Client: Which surface of this CRAL-TRIO domain-containing protein from Pentapetalae does the nanobody cover?

The target sequence: MSTQISEIEQEQLLEKLEIFKIHGRDKSGRKILRIIGKFFPARFLSLDVLKKYLEEKIFPRLGRKPFSILYVHTGVQRSENFPGISALRAIYDAIPVNVRDNLQEVYFLHPGLQSRLFLATCGRFLFSGGLYGKLRYISRVDYLWEHVRRNEIEMPEFVYDHDDDLEYRPMMDYGQESDHAGAAVDSPVSSFSMRCIS

The starting nanobody: EVQLVESGGGLVQTGGSLRLSCTASGSISNFLLIGWYRQVPGTQYELVAGIALGGILVYEDSVKGRFTISRDNAKNTLYLQMNSLKPEDTGMYYCAGNSRTRVGSSWGQGTQVTVSS

Predicted complex (target, then binder):
């Protein structure tokens, strides 16, 4: 992760962005940790600050009961929101075992081709605790409501707009990845595939 | 979508100053990051200065102390005051932002800054 701002400023950014929010319940009554990938400021956030934030502000609020994750992948750009495979591994490994053991489902909203390919191949081997088996890909928000209580989750409007675009342009997520900043970040597929093979 | 239009580029001698302006067609306070990127010949785009959500200012190390980013929310305008300019600062400068409310990024057309020896 690249850090160009102070740790105090990074903490302020994490608070204001509302990347991680515990609210709402799935249909089994489990608390939802909502994670919005597009808001993740990979360019400005150190791993240590993120770990400290999660440990202090998020994990205690999950309690000791089973919970589910709603991961919103809508609009994620690699150059802005992807911290790299090594950093993702380190973040995942830093999650306390008792928190990981309470995770029951991961609702993965609007998966892109790269994220699906990564998780089906190399990601299966890199994340302990059976994470891959807990993933449920949700292609449209309307399908999400089969699993999550609709009126209890706050969703950014661009998530609904994306569903409208998918109806008319179903390949939009796959073809709009070009970006003018930070284009040198590792491709998850190419870089990670070499590690998985070796 | 928000449209961004840059102005203020030009030719200036080493040690001189320029002020870049970026006028937006809508509010720029909704951006996760809005700022100035530059492309020097034969290189990738690099973030020069930006304002992240919550008013957090970000500067590339090579411009700290010489450049100042600011914005005027009433005019939907982003500014870059560029002082003590060096030939290395020569490049095409783009105003760009990643919106909190839209999927894609917004980019201006760019304004040329040329710093002569």
């Amino acid at each position: 992760m690249s850090t160009q701002i102070s740790e105090i400023e990074q903490e302020q950014l994490l608070e204001k962005l509302e990347i991680f929010k515990i609210h709402g319940r799935d249909k089994s009554g489990r608390k939802i940790l909502r994670i919005i990938g597009k808001f993740f400021p990979a360019r400005f956030l150190s791993l240590d600050v993120l770990k400290k934030y999660l440990e202090e502000k998020i994990f205690p609020r999950l309690g000791r009961k089973p919970f589910s994750i709603l991961y919103v992948h809508t609009g994620v750009q690699r150059s802005e929101n992807f911290p790299g495979i090594s950093a993702l591994r380190a973040i995942y490994d830093a999650i306390p075992v008792n928190v990981r053991d309470n995770l029951q489902e991961v609702y993965f909203l609007h998966p892109g081709l790269q994220s699906r390919l990564f998780l089906a191949t190399c990601g299966r081997f890199l994340f302990s605790g059976g994470l891959y088996g807990k993933l449920r890909y949700i292609s449209r928000v309307d399908y999400l409501w089969e699993h999550v209580r609709r009126n209890e989750i706050e969703m950014p409007e661009f998530v609904y707009d994306h569903d409208d675009d998918l109806e008319y342009r179903p390949m939009m997520d796959y073809g709009q990845e070009s970006d003018h900043a930070g284009a040198a970040v590792d491709s998850p597929v190419s870089s990670f595939s070499m590690r998985c093979i070796s | 979508e928000v449209q961004l239009v840059e102005s203020g580029g030009g030719l200036v001698q080493t040690g001189g100053s320029l002020r870049l302006s970026c006028t937006a067609s809508g509010s720029i306070s909704n951006f996760l990051l809005i700022g100035w990127y530059r492309q020097v010949p034969g290189t990738q785009y690099e973030l020069v200065a930006g304002i992240a959500l919550g008013g957090i200012l970000v500067y590339e190390d090579s411009v700290k102390g010489r450049f100042t980013i600011s914005r005027d929310n009433a005019k939907n305008t982003l500014y870059l005051q560029m002082n003590s300019l060096k030939p290395e600062d020569t490049g095409m400068y783009y105003c760009a932002g990643n919106s909190r409310t839209r999927v894609g990024s917004s980019w201006g057309q760019g304004t040329q800054v040329t710093v002569s020896s």

Consultant: It covers a patch of helices and loops, including the target's Ile5, Leu13, Leu17, Lys38, Phe39, Phe44 and Phe158. Numbering is sequential along each chain, with no antibody scheme. All structures and outcomes here come from computation, not experiment.

Client: What does S105P do in the binder's CDR3?

Consultant: It outperforms the start by a wide margin in silico and becomes the running best. Ser105 hydrogen-bonds to the target's Gln77; proline rests against it instead, while the binder's Val103 gains contact with the target's His162. Proline may steady the loop in a useful shape.

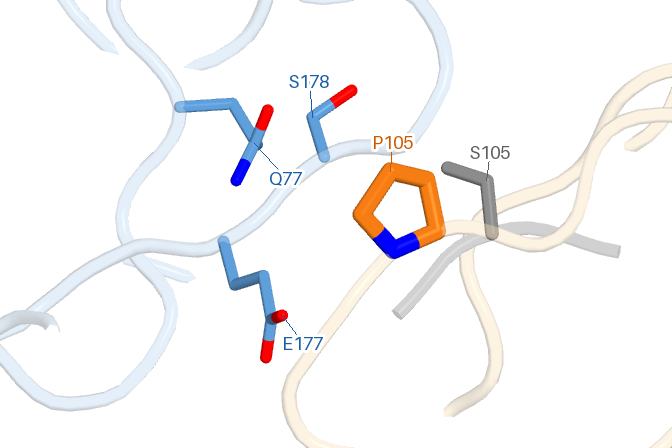
S105P near the target's Gln77, with the old side chain gray, the new one orange and target residues blue. Each close-up shows one of several predicted models, with close polar atoms joined by dashes; the description keeps to bonds found in a majority of the models.

Client: And V103E, in the same loop?

Consultant: This is more likely to bind, by the model, and is carried forward. Glutamate keeps valine's contacts with the target's Lys38, Phe158 and His162, reaches Thr74 and Gly75, and hydrogen-bonds to His162. Its length and polar tip probably suit this spot.

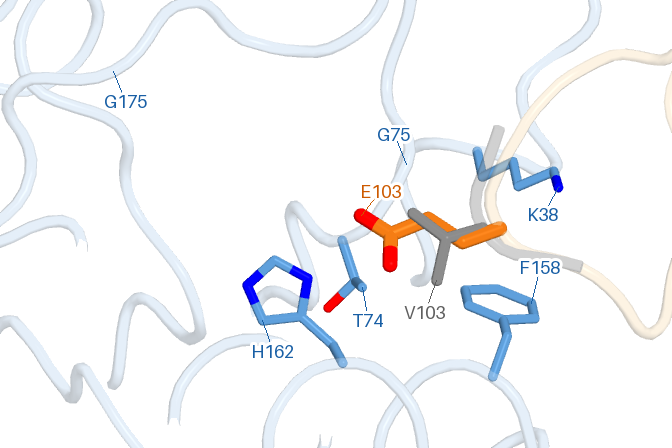
V103E among the target's Lys38, Thr74, Gly75, Phe158 and His162.

Client: How does L57W fare in CDR2?

Consultant: It underperforms in silico and is dropped. Leucine only grazes the target's Ile5, and tryptophan finds no lasting contact, so the contacts say little about why.

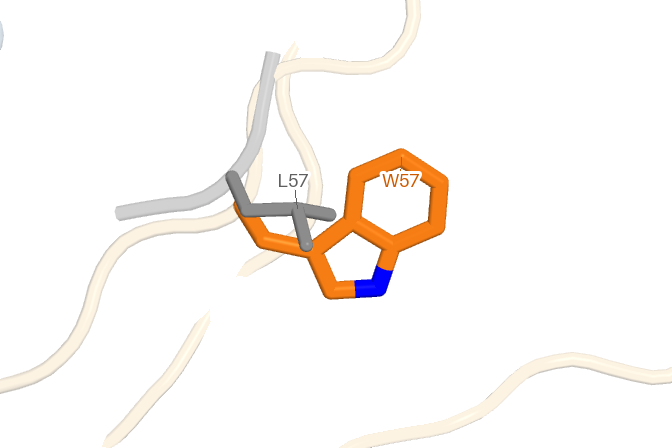
L57W, with no target residue close enough to draw.

Client: What about R102K in CDR3?

Consultant: It matches the running best in silico and is not kept. Both residues hydrogen-bond to the target's Lys38 through their backbone, which needs no particular side chain.

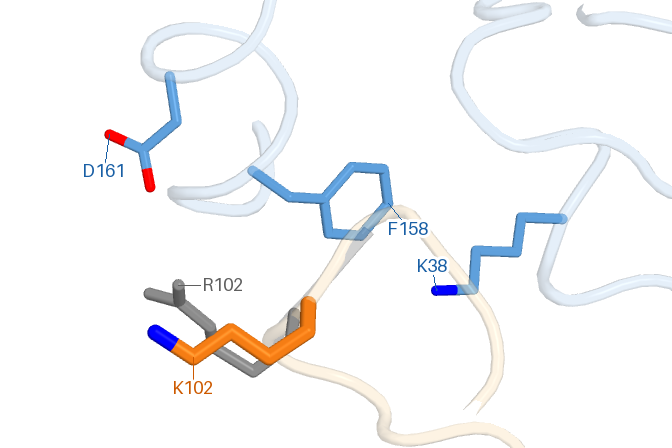
R102K near the target's Lys38, Phe158 and Asp161.

Client: And R100L+E103V, both in CDR3?

Consultant: The pair is far less likely to bind, by the model, and cannot be docked reliably. It removes Arg100's hydrogen bond to the target's Leu17 backbone and Glu103's to His162. Valine is tolerated at 103 in earlier designs, but this step cannot apportion blame.

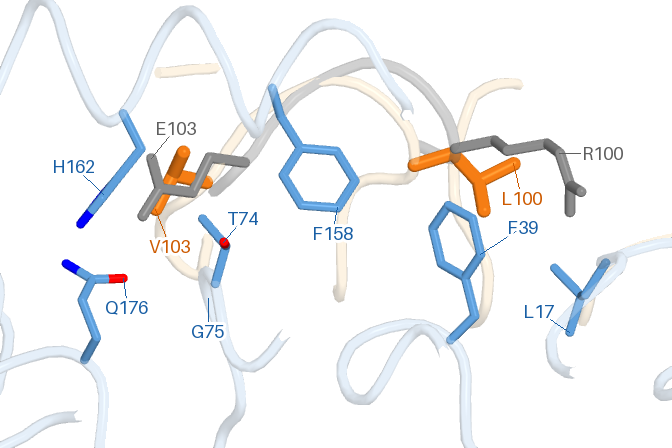
R100L+E103V with the target's Leu17, Phe39, Phe158 and His162.

Client: What happens with E103P?

Consultant: It underperforms badly in silico, with no dependable placement. Proline lacks both glutamate's reach toward the target's His162 and a backbone NH, and its ring may distort the stretch that bonds to Lys38.

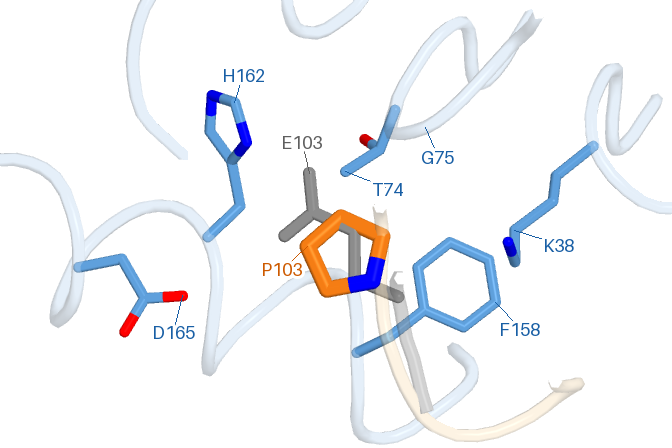
E103P near the target's Lys38, Phe158 and His162.

Client: How about L33I+T101N, in CDR1 and CDR3?

Consultant: By the model, that is less likely to bind. Position 33 still meets the target's Phe44 and 101 still skims Phe158, while the binder's Leu47 loses the target's Arg43. Neither substitution can be singled out here.

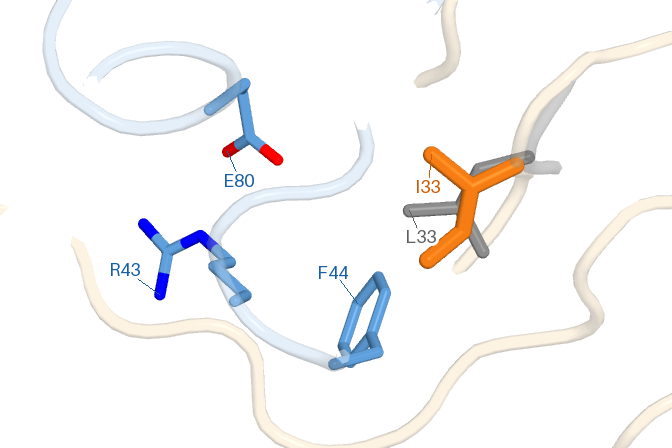
L33I beside the target's Arg43, Phe44 and Glu80.

Client: What does G54D do in CDR2?

Consultant: It heavily underperforms in silico. Glycine hardly reaches the target's Lys16, whereas aspartate forms a salt bridge with it. However, the binder's Leu32 shifts from the target's Lys38 to Leu17, and its Arg100 loses Leu17. Glycine may permit a backbone shape worth more than an exposed charge pair.

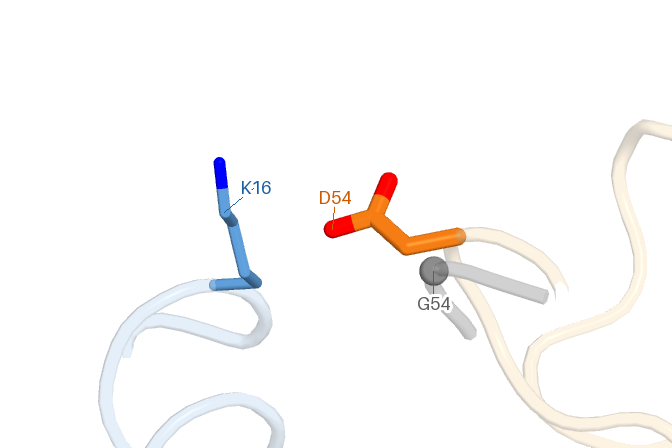
G54D beside the target's Lys16.

Client: And A52L+G104Y, in CDR2 and CDR3?

Consultant: Together they outperform in silico, giving a new running best. Alanine just brushes the target's Leu13; leucine nestles against Ile5, Leu13 and Phe44. Position 104 stays marginal to Lys38. The binder gives up some contacts: Tyr37 with Glu80, Ile56 with Leu13, and Arg100's packing against Leu17. Filling the hydrophobic patch is a plausible reason, though neither substitution is tested alone.

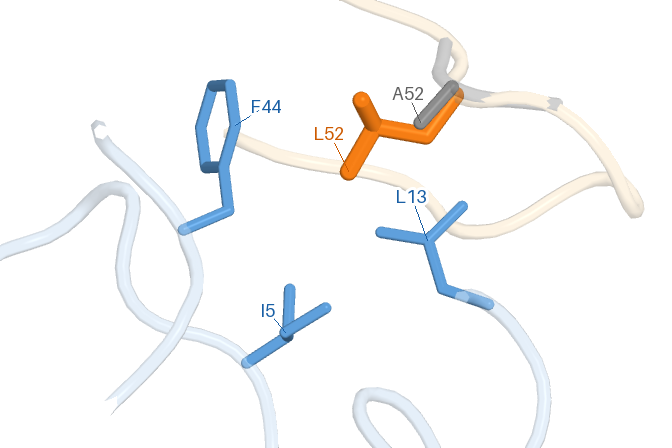
A52L with the target's Ile5, Leu13 and Phe44.

Client: What about neighbouring L53Y?

Consultant: It is about as likely to bind, by the model, so leucine stays. Either side chain lies against the target's Lys16 and Leu17. The binder's Arg100 loses its hydrogen bond to Leu17, with no evident net cost.

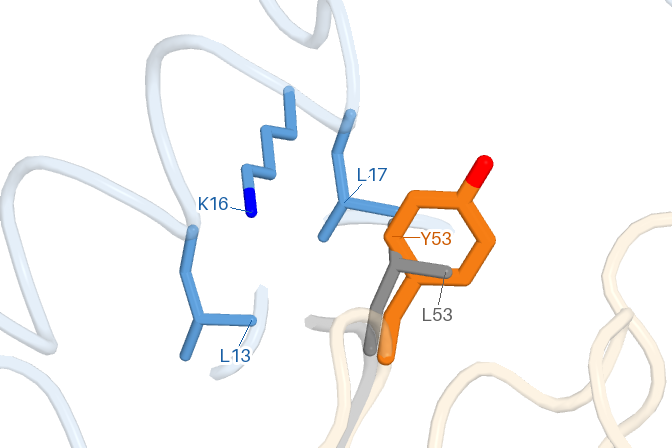
L53Y by the target's Leu13, Lys16 and Leu17.

Client: How does R102G+E103S fare in CDR3?

Consultant: It underperforms in silico. Glycine preserves the backbone bond from 102 to the target's Lys38, but serine loses Glu103's packing and its bonds to Lys38 and His162. That suggests serine is too short, although glycine could also loosen the loop.

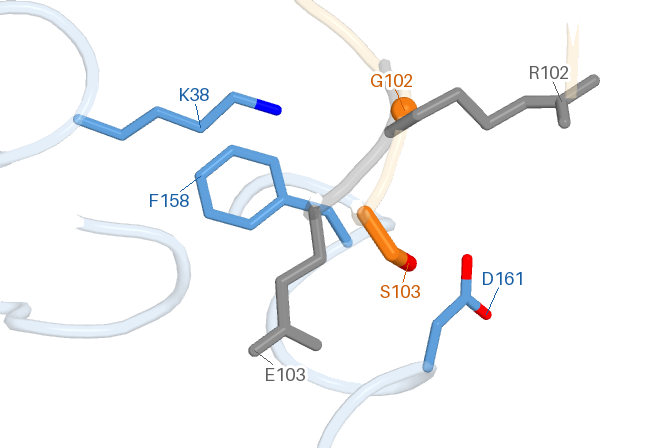
R102G+E103S near the target's Lys38, Phe158 and Asp161, with the old binder laid onto the new pose.

Client: And L32V in CDR1?

Consultant: It ties in silico and is left out. Valine holds the target's Phe39 but trades Lys38 for Leu17. The binder's Asn98 and Tyr37 gain hydrogen bonds to Lys38 and Glu80 respectively, while Glu103 loses its bond to Lys38. These shifts may cancel.

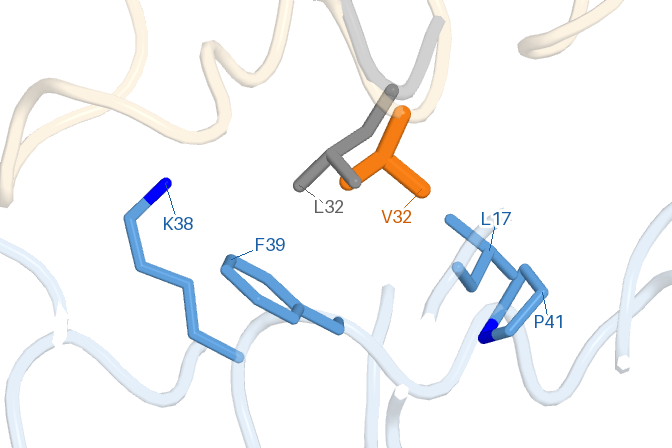
L32V among the target's Leu17, Lys38, Phe39 and Pro41.

Client: What does Y59R do in CDR2?

Consultant: The modelled likelihood of binding scarcely moves, and tyrosine stays. It grazes the target's Ser2 and Thr3, and arginine grazes Gln4, so the position looks peripheral.

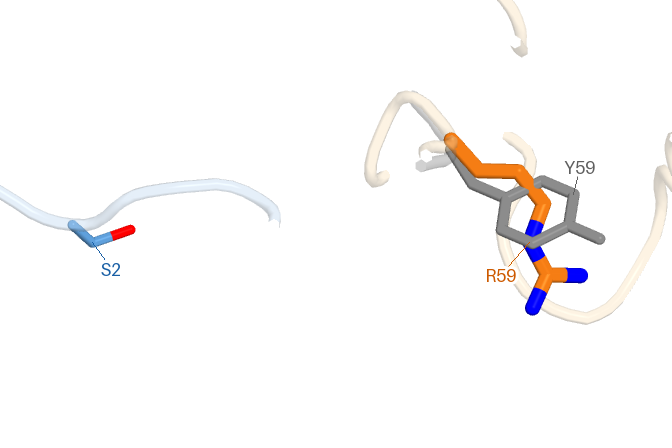
Y59R near the target's Ser2.

Client: And I56R, in that same loop?

Consultant: That is much less likely to bind, by the model, and its position on the target becomes uncertain. Isoleucine sits against the target's Ile5 and Glu9. Arginine might seem a partner for Glu9, but a long, charged side chain probably fits poorly beside the hydrophobic patch.

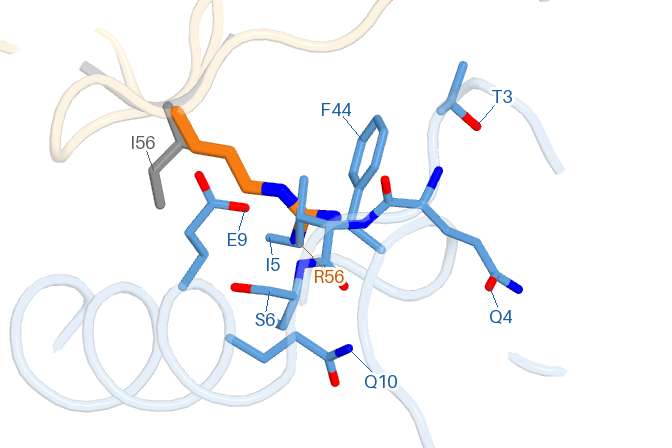
I56R laid onto the earlier design's pose, near the target's Ile5, Glu9 and Phe44.

Client: What about L32F+L33Y in CDR1?

Consultant: In silico, the pair underperforms by a large margin. Phenylalanine adds the target's Leu17 to Lys38 and Phe39, while tyrosine leaves Phe44 and hydrogen-bonds to Glu80. The binder's Arg100 also loses its bond to Leu17. Crowding or the lost Phe44 contact could be responsible.

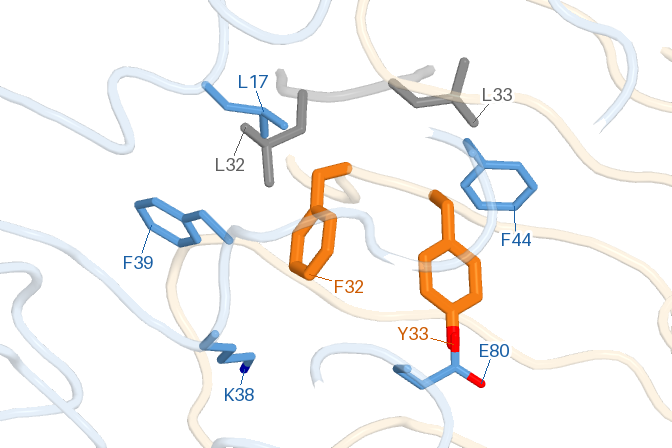
L32F+L33Y with the target's Leu17, Lys38, Phe39, Phe44 and Glu80.

Client: How does R102Y do?

Consultant: It draws level in silico and is not adopted. The backbone bond to the target's Lys38 persists, as with lysine and glycine, so the side chain seems secondary.

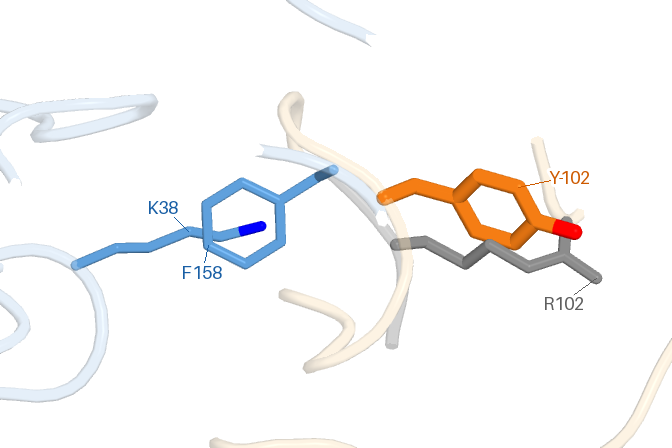
R102Y near the target's Lys38 and Phe158.

Client: And L53Y+R100L?

Consultant: By the model, this is about equally likely to bind, and the running best stands. Tyr53 keeps leucine's contacts. Leu100 retains the target's Phe39 and replaces arginine's hydrogen bond to Leu17 with packing. The binder's Asn98 gains a bond to Lys38 as Leu32 moves from Lys38 to Leu17. Arginine thus looks dispensable here, and the R100L+E103V result may reflect that combination or its earlier background.

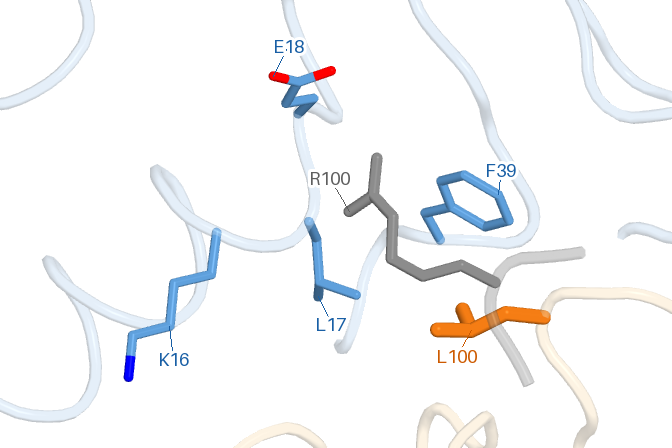
R100L by the target's Lys16, Leu17, Glu18 and Phe39.

Client: What about L33I alone?

Consultant: It performs on a par in silico and is not retained. Isoleucine meets the target's Phe44 as leucine does, though the binder's Leu52 loses Ile5. This hints that T101N causes the earlier pair's drop, but the background differs.

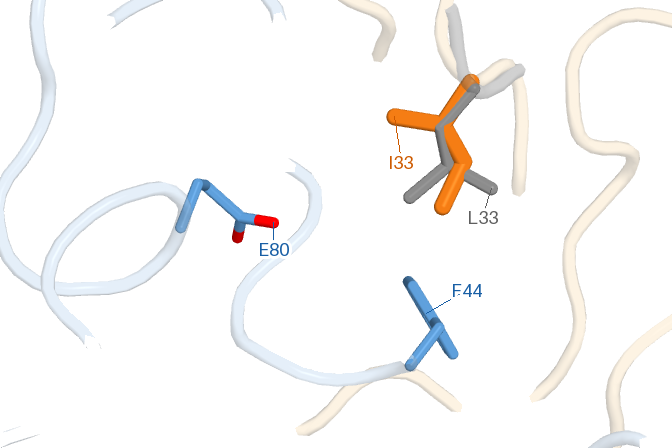
L33I beside the target's Phe44 and Glu80.

Client: Which design is best overall?

Consultant: The one with A52L+V103E+G104Y+S105P. It is far more likely to bind than the start, by the model, and its interface is confidently predicted.

Its sequence: EVQLVESGGGLVQTGGSLRLSCTASGSISNFLLIGWYRQVPGTQYELVAGILLGGILVYEDSVKGRFTISRDNAKNTLYLQMNSLKPEDTGMYYCAGNSRTREYPSWGQGTQVTVSS

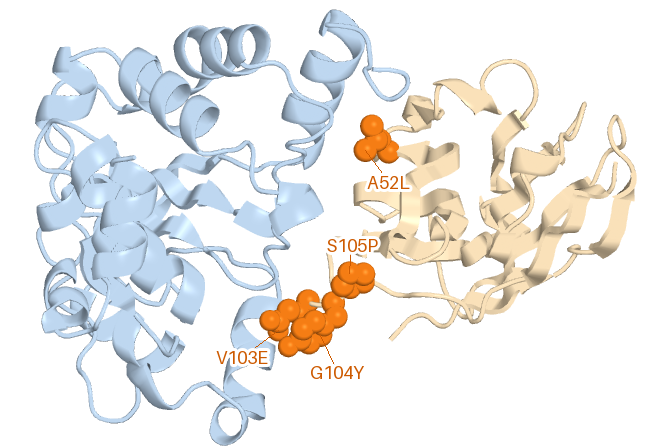
The final complex, with the target pale blue, the binder pale orange and side chains differing from the start as orange spheres.

Client: So what does this target want from a binder?

Consultant: The predictions favor aliphatic side chains over its Ile5, Leu13 and Phe44 patch, supplied by the binder's Leu33, Ile56, Val58 and Leu52, the last tested only alongside Tyr104. Around the target's Leu17 and Phe39 they allow more choice: leucine or valine at binder position 32, leucine or tyrosine at 53, and arginine or, in one setting, leucine at 100.

In CDR3 they favor backbone hydrogen bonds from 99, 102 and 103 to the target's Lys38, glutamate at 103 reaching His162, and proline at 105. The side chain at 102 can vary.

They argue against proline at 103, aspartate at 54, arginine at 56, tryptophan at 57 and paired aromatics at 32 and 33, and caution against shortening Glu103. A new salt bridge or hydrogen bond does not by itself ensure better predicted binding.